# Design review: a nanobody against a bacterial acyl carrier protein

The starting design is a 119-residue nanobody (VHH), modelled with its CDR loops and part of its framework against a largely helical face of a bacterial acyl carrier protein.

Target: MELEKLKEIIARELQHVKKEEITEDSRFVEDLNADSLDIVQIIMGIEEEFGIEIPEEASFQIKTVGEAHKAILKALGK

Starting design: EVQLLESGGGEVQPGGSLRLSCAASGFTFSDSDMSWYRQAPGKQREWVSVISSSGVIYYAESVKGRFTISRDNAKNTLYLQMSSLRAEDTAVYYCAKLVIEDGALISYWGQGTLVTVKP

Folding the sequences together gives this model.
């Protein structure tokens, strides 16, 4: 399930965040305290896990976990 | 105003090496997370490497072990040492400043420097 894998990646890269605390409404910066390096690492982890490429410009529009989930599904054709 | 000027690109044979430089101005370089990314003809722009203001480094899998990012805060300069170059590394390479604005990651990037690895 793509959402669960996304949460696993986020919790792996943000060691202060537990997977159980993550919702689709969670904001990477304001709620999960991600910095710019954390966000790049999360993006690269997504690309490796799902075998997709996320354009740099698309990352500008992604502020929440739900938005990242939708971007993953779109890249996978779903 | 953020200004980034890349240099050091050129033609090189497979297996060769180049060092790219990025002169930065218009912001506090030592407090900034910096990165390199590249765009090959007909492809999307992709990440190459990032270095945080505190010196934490991450590389894209495709360049691990071949490229080294570094910074010299006294000279406001970002570097990318490239070795074991392959034809697939041919691209315009961009220096970027990473910023969180309005809850999202954005990049301010320069004009780029062309690296051509000839077969």
């Amino acid at each position: 399930m793509e959402l669960e894998k996304l949460k696993e990646i986020i919790a792996r890269e943000l060691q202060h965040v537990k997977k159980e605390e993550i919702t689709e409404d969670s904001r990477f910066v304001e709620d999960l305290n991600a910095d710019s390096l954390d966000i790049v690492q999360i993006i690269m982890g997504i690309e490796e896990e799902f075998g997709i490429e996320i354009p740099e410009e698309a990352s500008f529009q992604i502020k929440t976990v739900g938005e990242a989930h939708k971007a993953i599904l779109k890249a996978l054709g779903k | 105003e953020v200004q980034l000027l890349e240099s050091g690109g050129g033609e090189v044979q497979p297996g060769g090496s180049l060092r790219l430089s990025c002169a930065a101005s218009g912001f506090t370089f030592s407090d900034s997370d910096m990165s390199w990314y590249r765009q090959a003809p007909g492809k999307q722009r992709e990440w190459v490497s990032v270095i945080s203001s505190s010196g934490v480094i991450y590389y894209a899998e495709s360049v691990k072990g071949r490229f080294t990012i570094s910074r010299d805060n006294a000279k406001n300069t970002l570097y990318l040492q490239m070795s074991s170059l392959r034809a697939e590394d041919t691209a315009v390479y961009y220096c970027a400043k990473l910023v969180i604005e309005d809850g999202a990651l954005i990049s301010y990037w320069g004009q780029g420097t062309l690296v051509t690895v000839k077969p």

Every structure and binding outcome here is computed, not measured. Numbering runs sequentially along each chain, without an antibody scheme.

The binder's D33, in CDR1, hydrogen-bonds to target S36, and L98, I100 and L105 of CDR3 gather around the same serine. In CDR2, V50 and V56 rest against target L37 and Y58 against target Q41, while framework W47 covers target V40 and M44. Elsewhere in CDR3, D102 pairs with target K63, A104 and I106 lie against target F60, and S107 hydrogen-bonds to target E56.

## 1. L105→M/S107→R

The prediction for L105→M/S107→R is essentially unchanged binding. Methionine, flexible and close to leucine in size, keeps the contacts with target S36, I39 and V40. Arginine gives up the hydrogen bond to target E56 and only grazes that residue and S59, forming no salt bridge. The starting design stays.

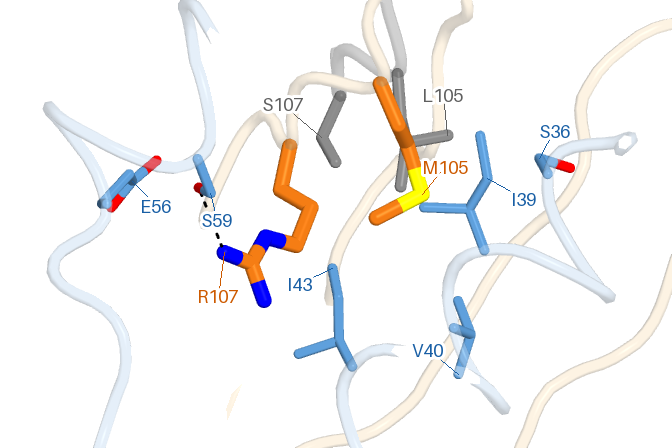
L105→M/S107→R, with old side chains in gray, new ones in orange, and target residues including S36, I39, V40 and E56 in blue. Each close-up shows one of several predicted models, with close polar atoms joined by dashes; only those that persist from model to model count as bonds in the text.

## 2. Y59→W/D102→S

With Y59→W/D102→S, the binder is predicted to hold the target about as strongly as before. Either ring at binder position 59 only brushes target M44. S102 loses the salt bridge and packing with target K63 but keeps the backbone hydrogen bond, which suggests that the charge is dispensable. Neither mutation is kept.

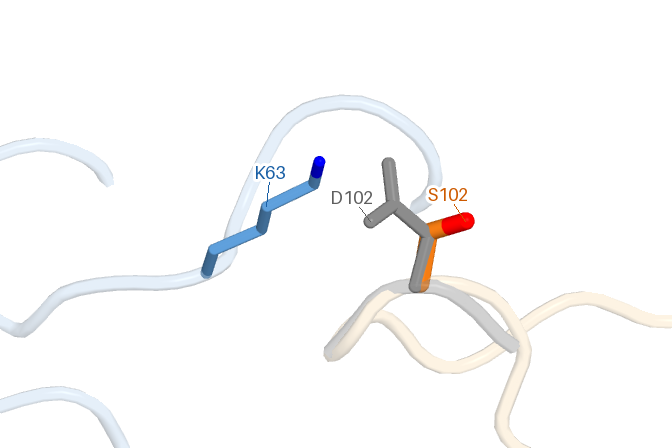
D102→S beside target K63.

## 3. Y59→R

For Y59→R, we expect binding on par with the starting design's. Arginine, like tyrosine, only skims target M44, so this position probably lies too far out to matter much. Binder V50 gains contact with target V40 without evident benefit, and the mutation is dropped.

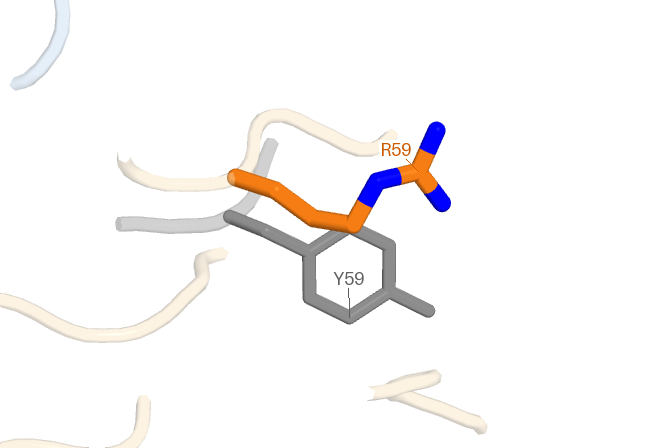
Y59→R, with no target residue near enough to draw.

## 4. I100→V/L105→V

Given I100→V/L105→V, the mutant is expected to fall short of the starting design in binding. I100 lies against target V29 and S36, and L105 against target S36, I39 and V40, but the mutant cannot be placed reliably. The shorter valines may fail to reach these surfaces, although this pair does not separate their effects.

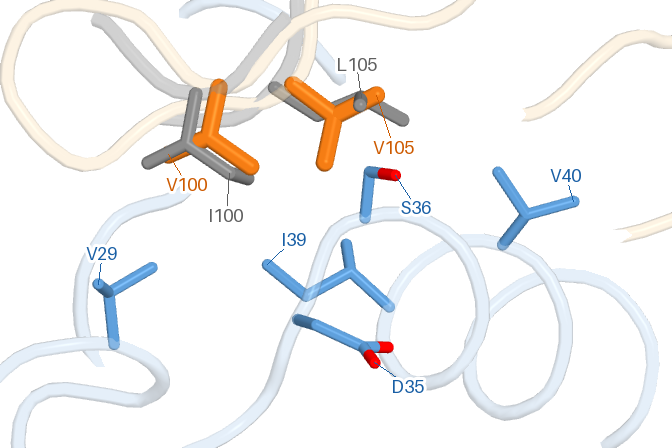
I100→V/L105→V with target V29, D35, S36, I39 and V40.

## 5. L105→N

On this prediction, L105→N makes binding weaker, and no dependable pose emerges. Asparagine branches much as leucine does, but would bury a polar amide against target I39 and V40, whose side chains offer no hydrogen bonds. The site appears to need hydrophobic character as well as shape.

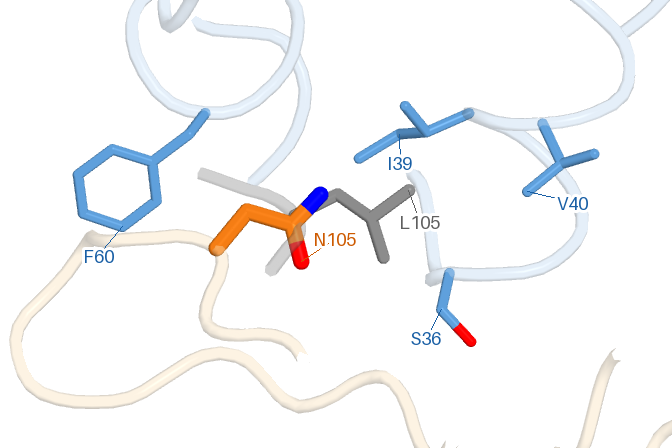
L105→N, laid onto the earlier design's pose, with target S36, I39, V40 and F60.

## 6. L105→W

The call for L105→W is a predicted reduction in binding. Leucine fits against target S36, I39 and V40, whereas the tryptophan mutant has no trustworthy placement. Hydrophobicity alone seems insufficient, perhaps because the rigid indole is too large for the space. The starting design remains the best so far.

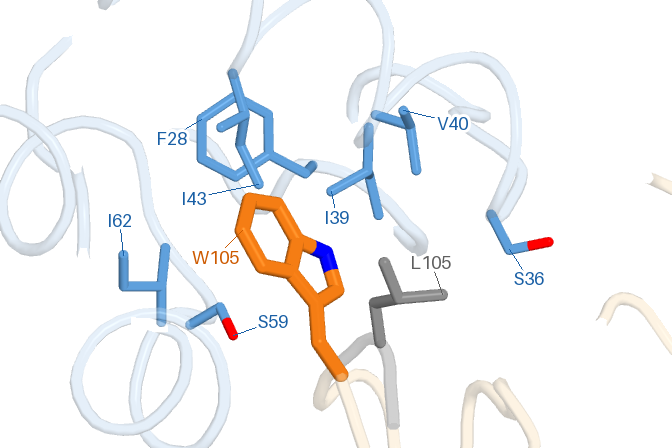
L105→W among target residues including F28, S36, I39, V40 and I43.

## 7. V56→T/S107→M

With V56→T/S107→M, the binder is predicted to bind more strongly. Threonine keeps valine's branched shape and its contact with target L37 while adding a hydroxyl. Methionine trades the hydrogen bond to target E56 for glancing contact with E56 and F60, and binder A104 comes away from target F60. These contacts do not explain the gain, and neither mutation can be credited alone. Both are carried forward.

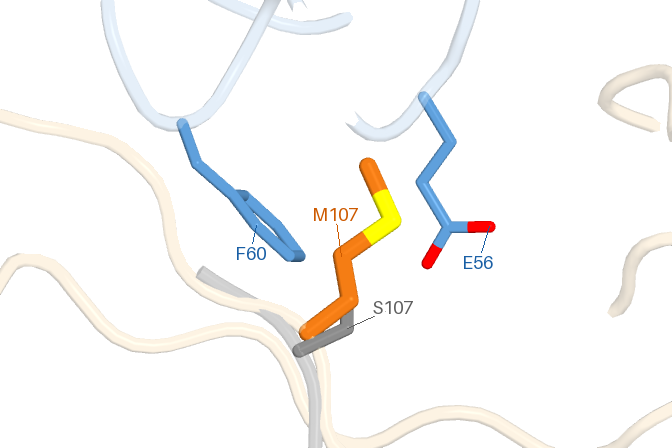
S107→M near target E56 and F60.

## 8. L105→V

For L105→V, we expect weaker binding than the best design so far. Leucine there sits against target S36 and I39, and with valine the pose becomes uncertain. Valine is thus unfavorable even with binder I100 intact, plausibly because it is shorter and branches closer to the backbone.

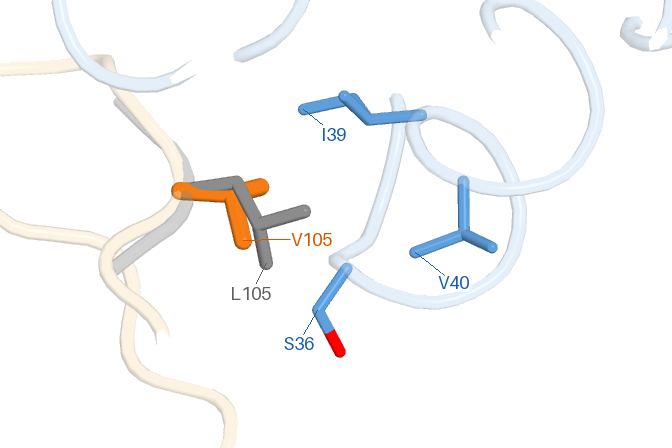
L105→V with target S36, I39 and V40.

## 9. D33→E

Given D33→E, the mutant is expected to trail the best design so far in binding. Aspartate hydrogen-bonds to target S36 and rests against L37, while glutamate yields no reliable complex. The charge is the same, so the extra methylene probably carries the carboxylate out of position.

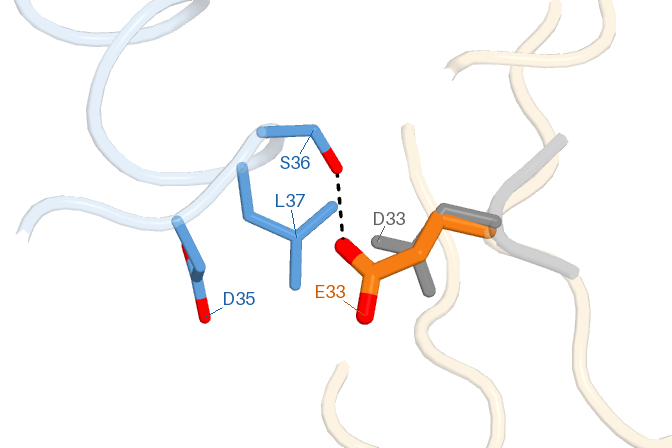
D33→E beside target D35, S36 and L37.

## 10. G103→V

On this prediction, G103→V makes binding far weaker, leaving no credible pose. Glycine makes only faint contact with target V29, E30, I62 and K63, so lost packing is an unlikely cause. CDR3 may need a backbone turn that glycine permits, or there may be no room for a side chain.

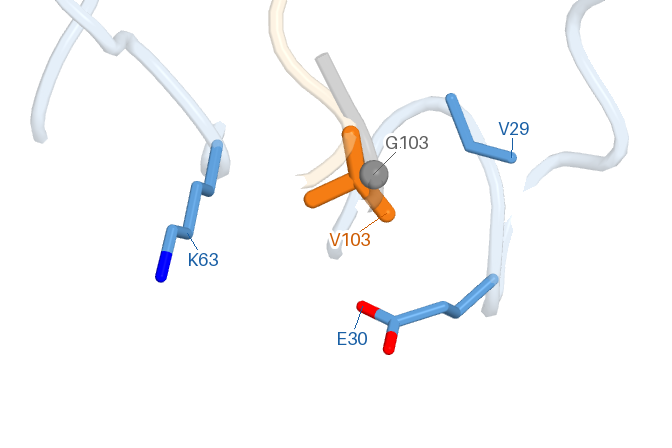
G103→V near target V29, E30 and K63.

## 11. L98→Q

The prediction for L98→Q is enhanced binding. Glutamine preserves leucine's packing against target S36 and adds a hydrogen bond to it, plausibly a better match for a partly buried hydroxyl.

The interface also shifts elsewhere. Binder Q44 gains a hydrogen bond to the backbone of target I54, binder R45 meets target E56, and binder I100 reaches target D35. Meanwhile binder I106 leaves target F60, and binder W109 loses its hydrogen bond and packing with target E56. The gain may therefore reflect more than the local bond. Q98 joins T56 and M107 in the best design so far.

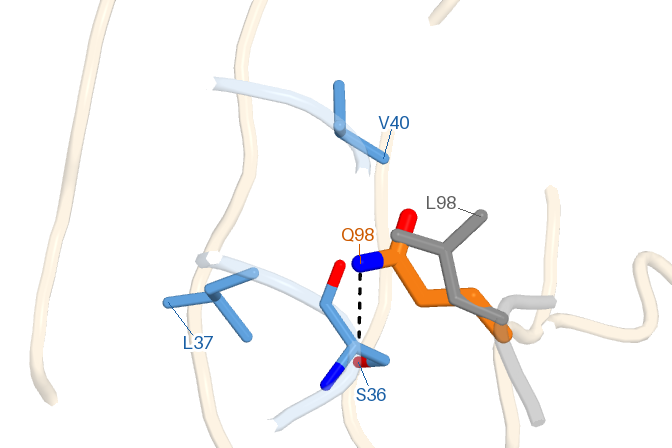
L98→Q with target S36, L37 and V40.

## 12. D33→L/D102→E

With D33→L/D102→E, the binder is predicted to bind far less strongly, and its placement is unresolved. Leucine cannot supply the side-chain hydrogen bond from D33 to target S36. Glutamate retains the charge that pairs D102 with target K63. Since serine seems tolerated at 102, position 33 is the likelier cause, though this mutant does not isolate it.

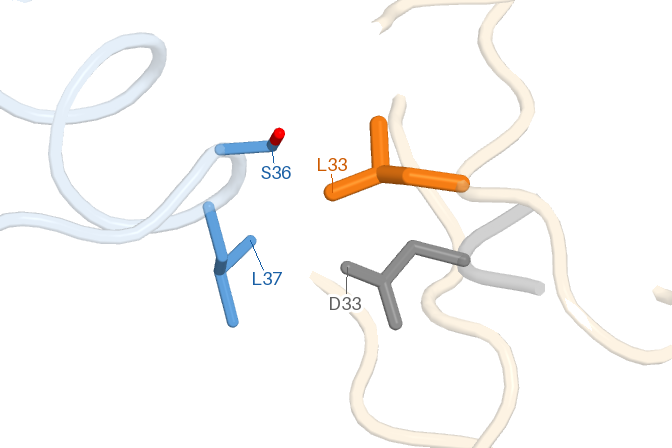
D33→L beside target S36 and L37.

## 13. L105→W

For L105→W, now alongside T56, Q98 and M107, we expect far weaker binding than the best design so far. Leucine here nestles against target S36, I39 and F60, and tryptophan again gives no convincing pose. The adjusted interface appears no better able to house a large ring.

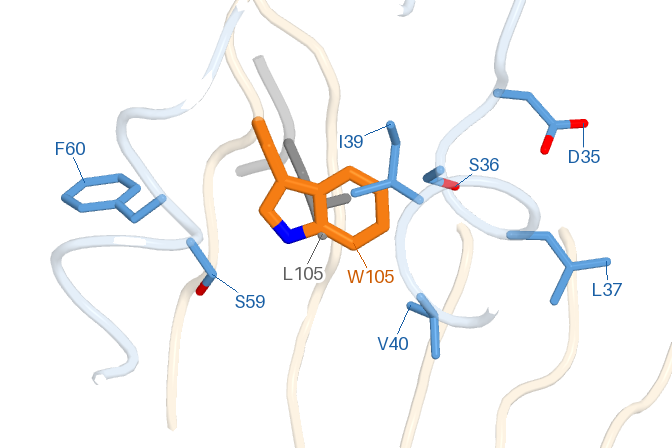
L105→W among target residues including S36, I39, V40 and F60.

## 14. D33→G

Given D33→G, the mutant is expected to fall far short of the best design so far in binding, and it cannot be positioned with confidence. Glycine removes the side chain that bonds to target S36 and leans on L37. Together with the glutamate and leucine mutants, this suggests that both aspartate's polarity and its length matter.

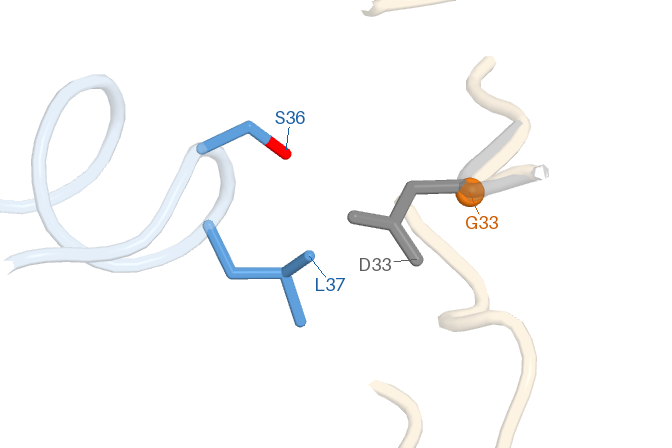
D33→G, laid onto the earlier design's pose, with target S36 and L37.

## 15. A104→H

On this prediction, A104→H makes binding stronger. Alanine sits against target K63 alone. Histidine keeps that contact, extends to target Q61 and hydrogen-bonds to the backbone of target F60. Its polar ring seems well suited to the end of this helix, where backbone groups are often free to take a partner. H104 is carried forward.

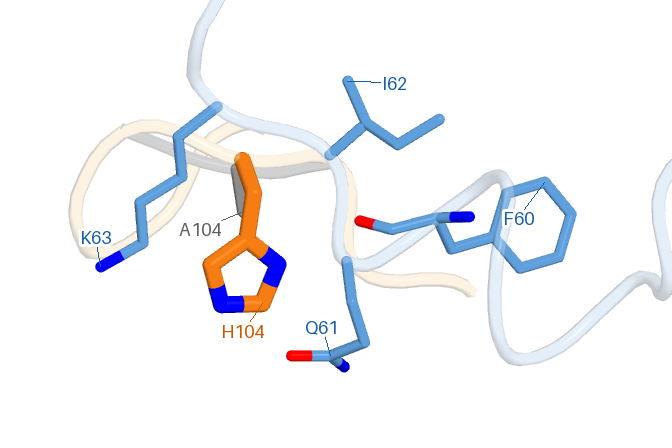
A104→H with target F60, Q61, I62 and K63.

## 16. Q98→W

The call for Q98→W is a large predicted loss of binding, with no reliable pose. Glutamine lies against target S36 and hydrogen-bonds to both its side chain and its backbone. Tryptophan probably cannot reproduce that arrangement and crowds a space that accepts leucine or glutamine. Q98 stays.

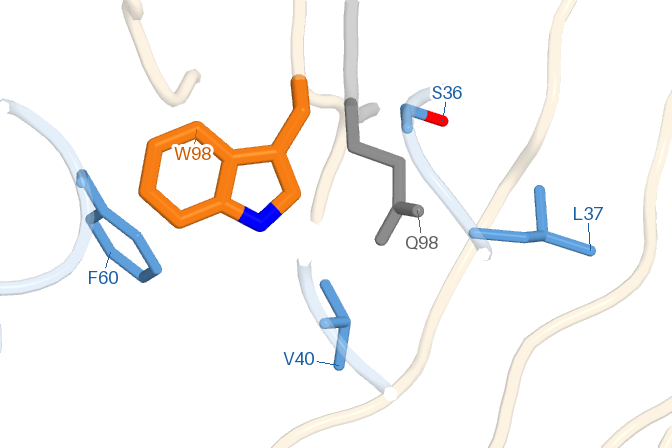
Q98→W, laid onto the earlier design's pose, with target S36, L37, V40 and F60.

## The final design and what the target wants

The best design overall is mutant 15, carrying V56→T/L98→Q/A104→H/S107→M. It is predicted to bind far better than the starting design, and its interface is modelled with confidence.

Final design: EVQLLESGGGEVQPGGSLRLSCAASGFTFSDSDMSWYRQAPGKQREWVSVISSSGTIYYAESVKGRFTISRDNAKNTLYLQMSSLRAEDTAVYYCAKQVIEDGHLIMYWGQGTLVTVKP

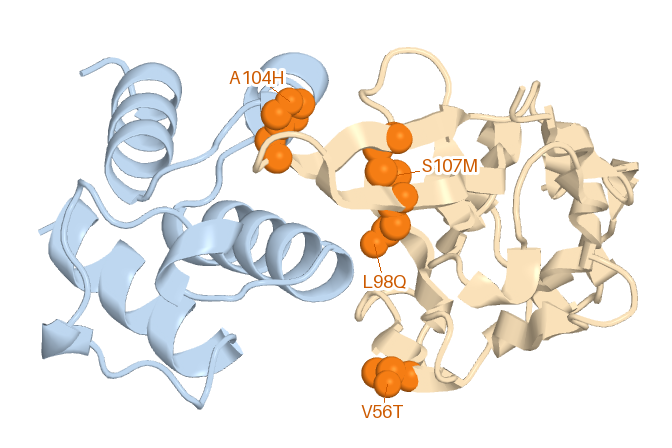
The whole final complex, with the target in pale blue, the binder in pale orange and the side chains that differ from the start as orange spheres.

The predictions favor a close, partly polar fit around target S36, with aspartate at binder position 33, glutamine at 98 and I100 alongside. Next to it, target I39 and F60 suit a medium-sized hydrophobic side chain at binder position 105. Leucine serves, and methionine appears tolerated in the starting background. Near target F60 to K63, the predictions favor glycine at binder position 103 and histidine at 104, while the charge at 102 seems optional.

Around this center, the binder's V50, S52, T56 and Y58 surround target L37, its W47 covers target V40, Q41 and M44, and its M107 and W109 meet target F60. Framework Q44 bonds to the backbone of target I54 and E56, and framework R45 forms a salt bridge with that glutamate. These supporting contacts are not tested individually, and binder position 59 appears to offer little.

The predictions argue against lengthening, removing or making hydrophobic the binder's side chain at 33, and against valine at 103, tryptophan at 98, and a short, polar or bulky residue at 105.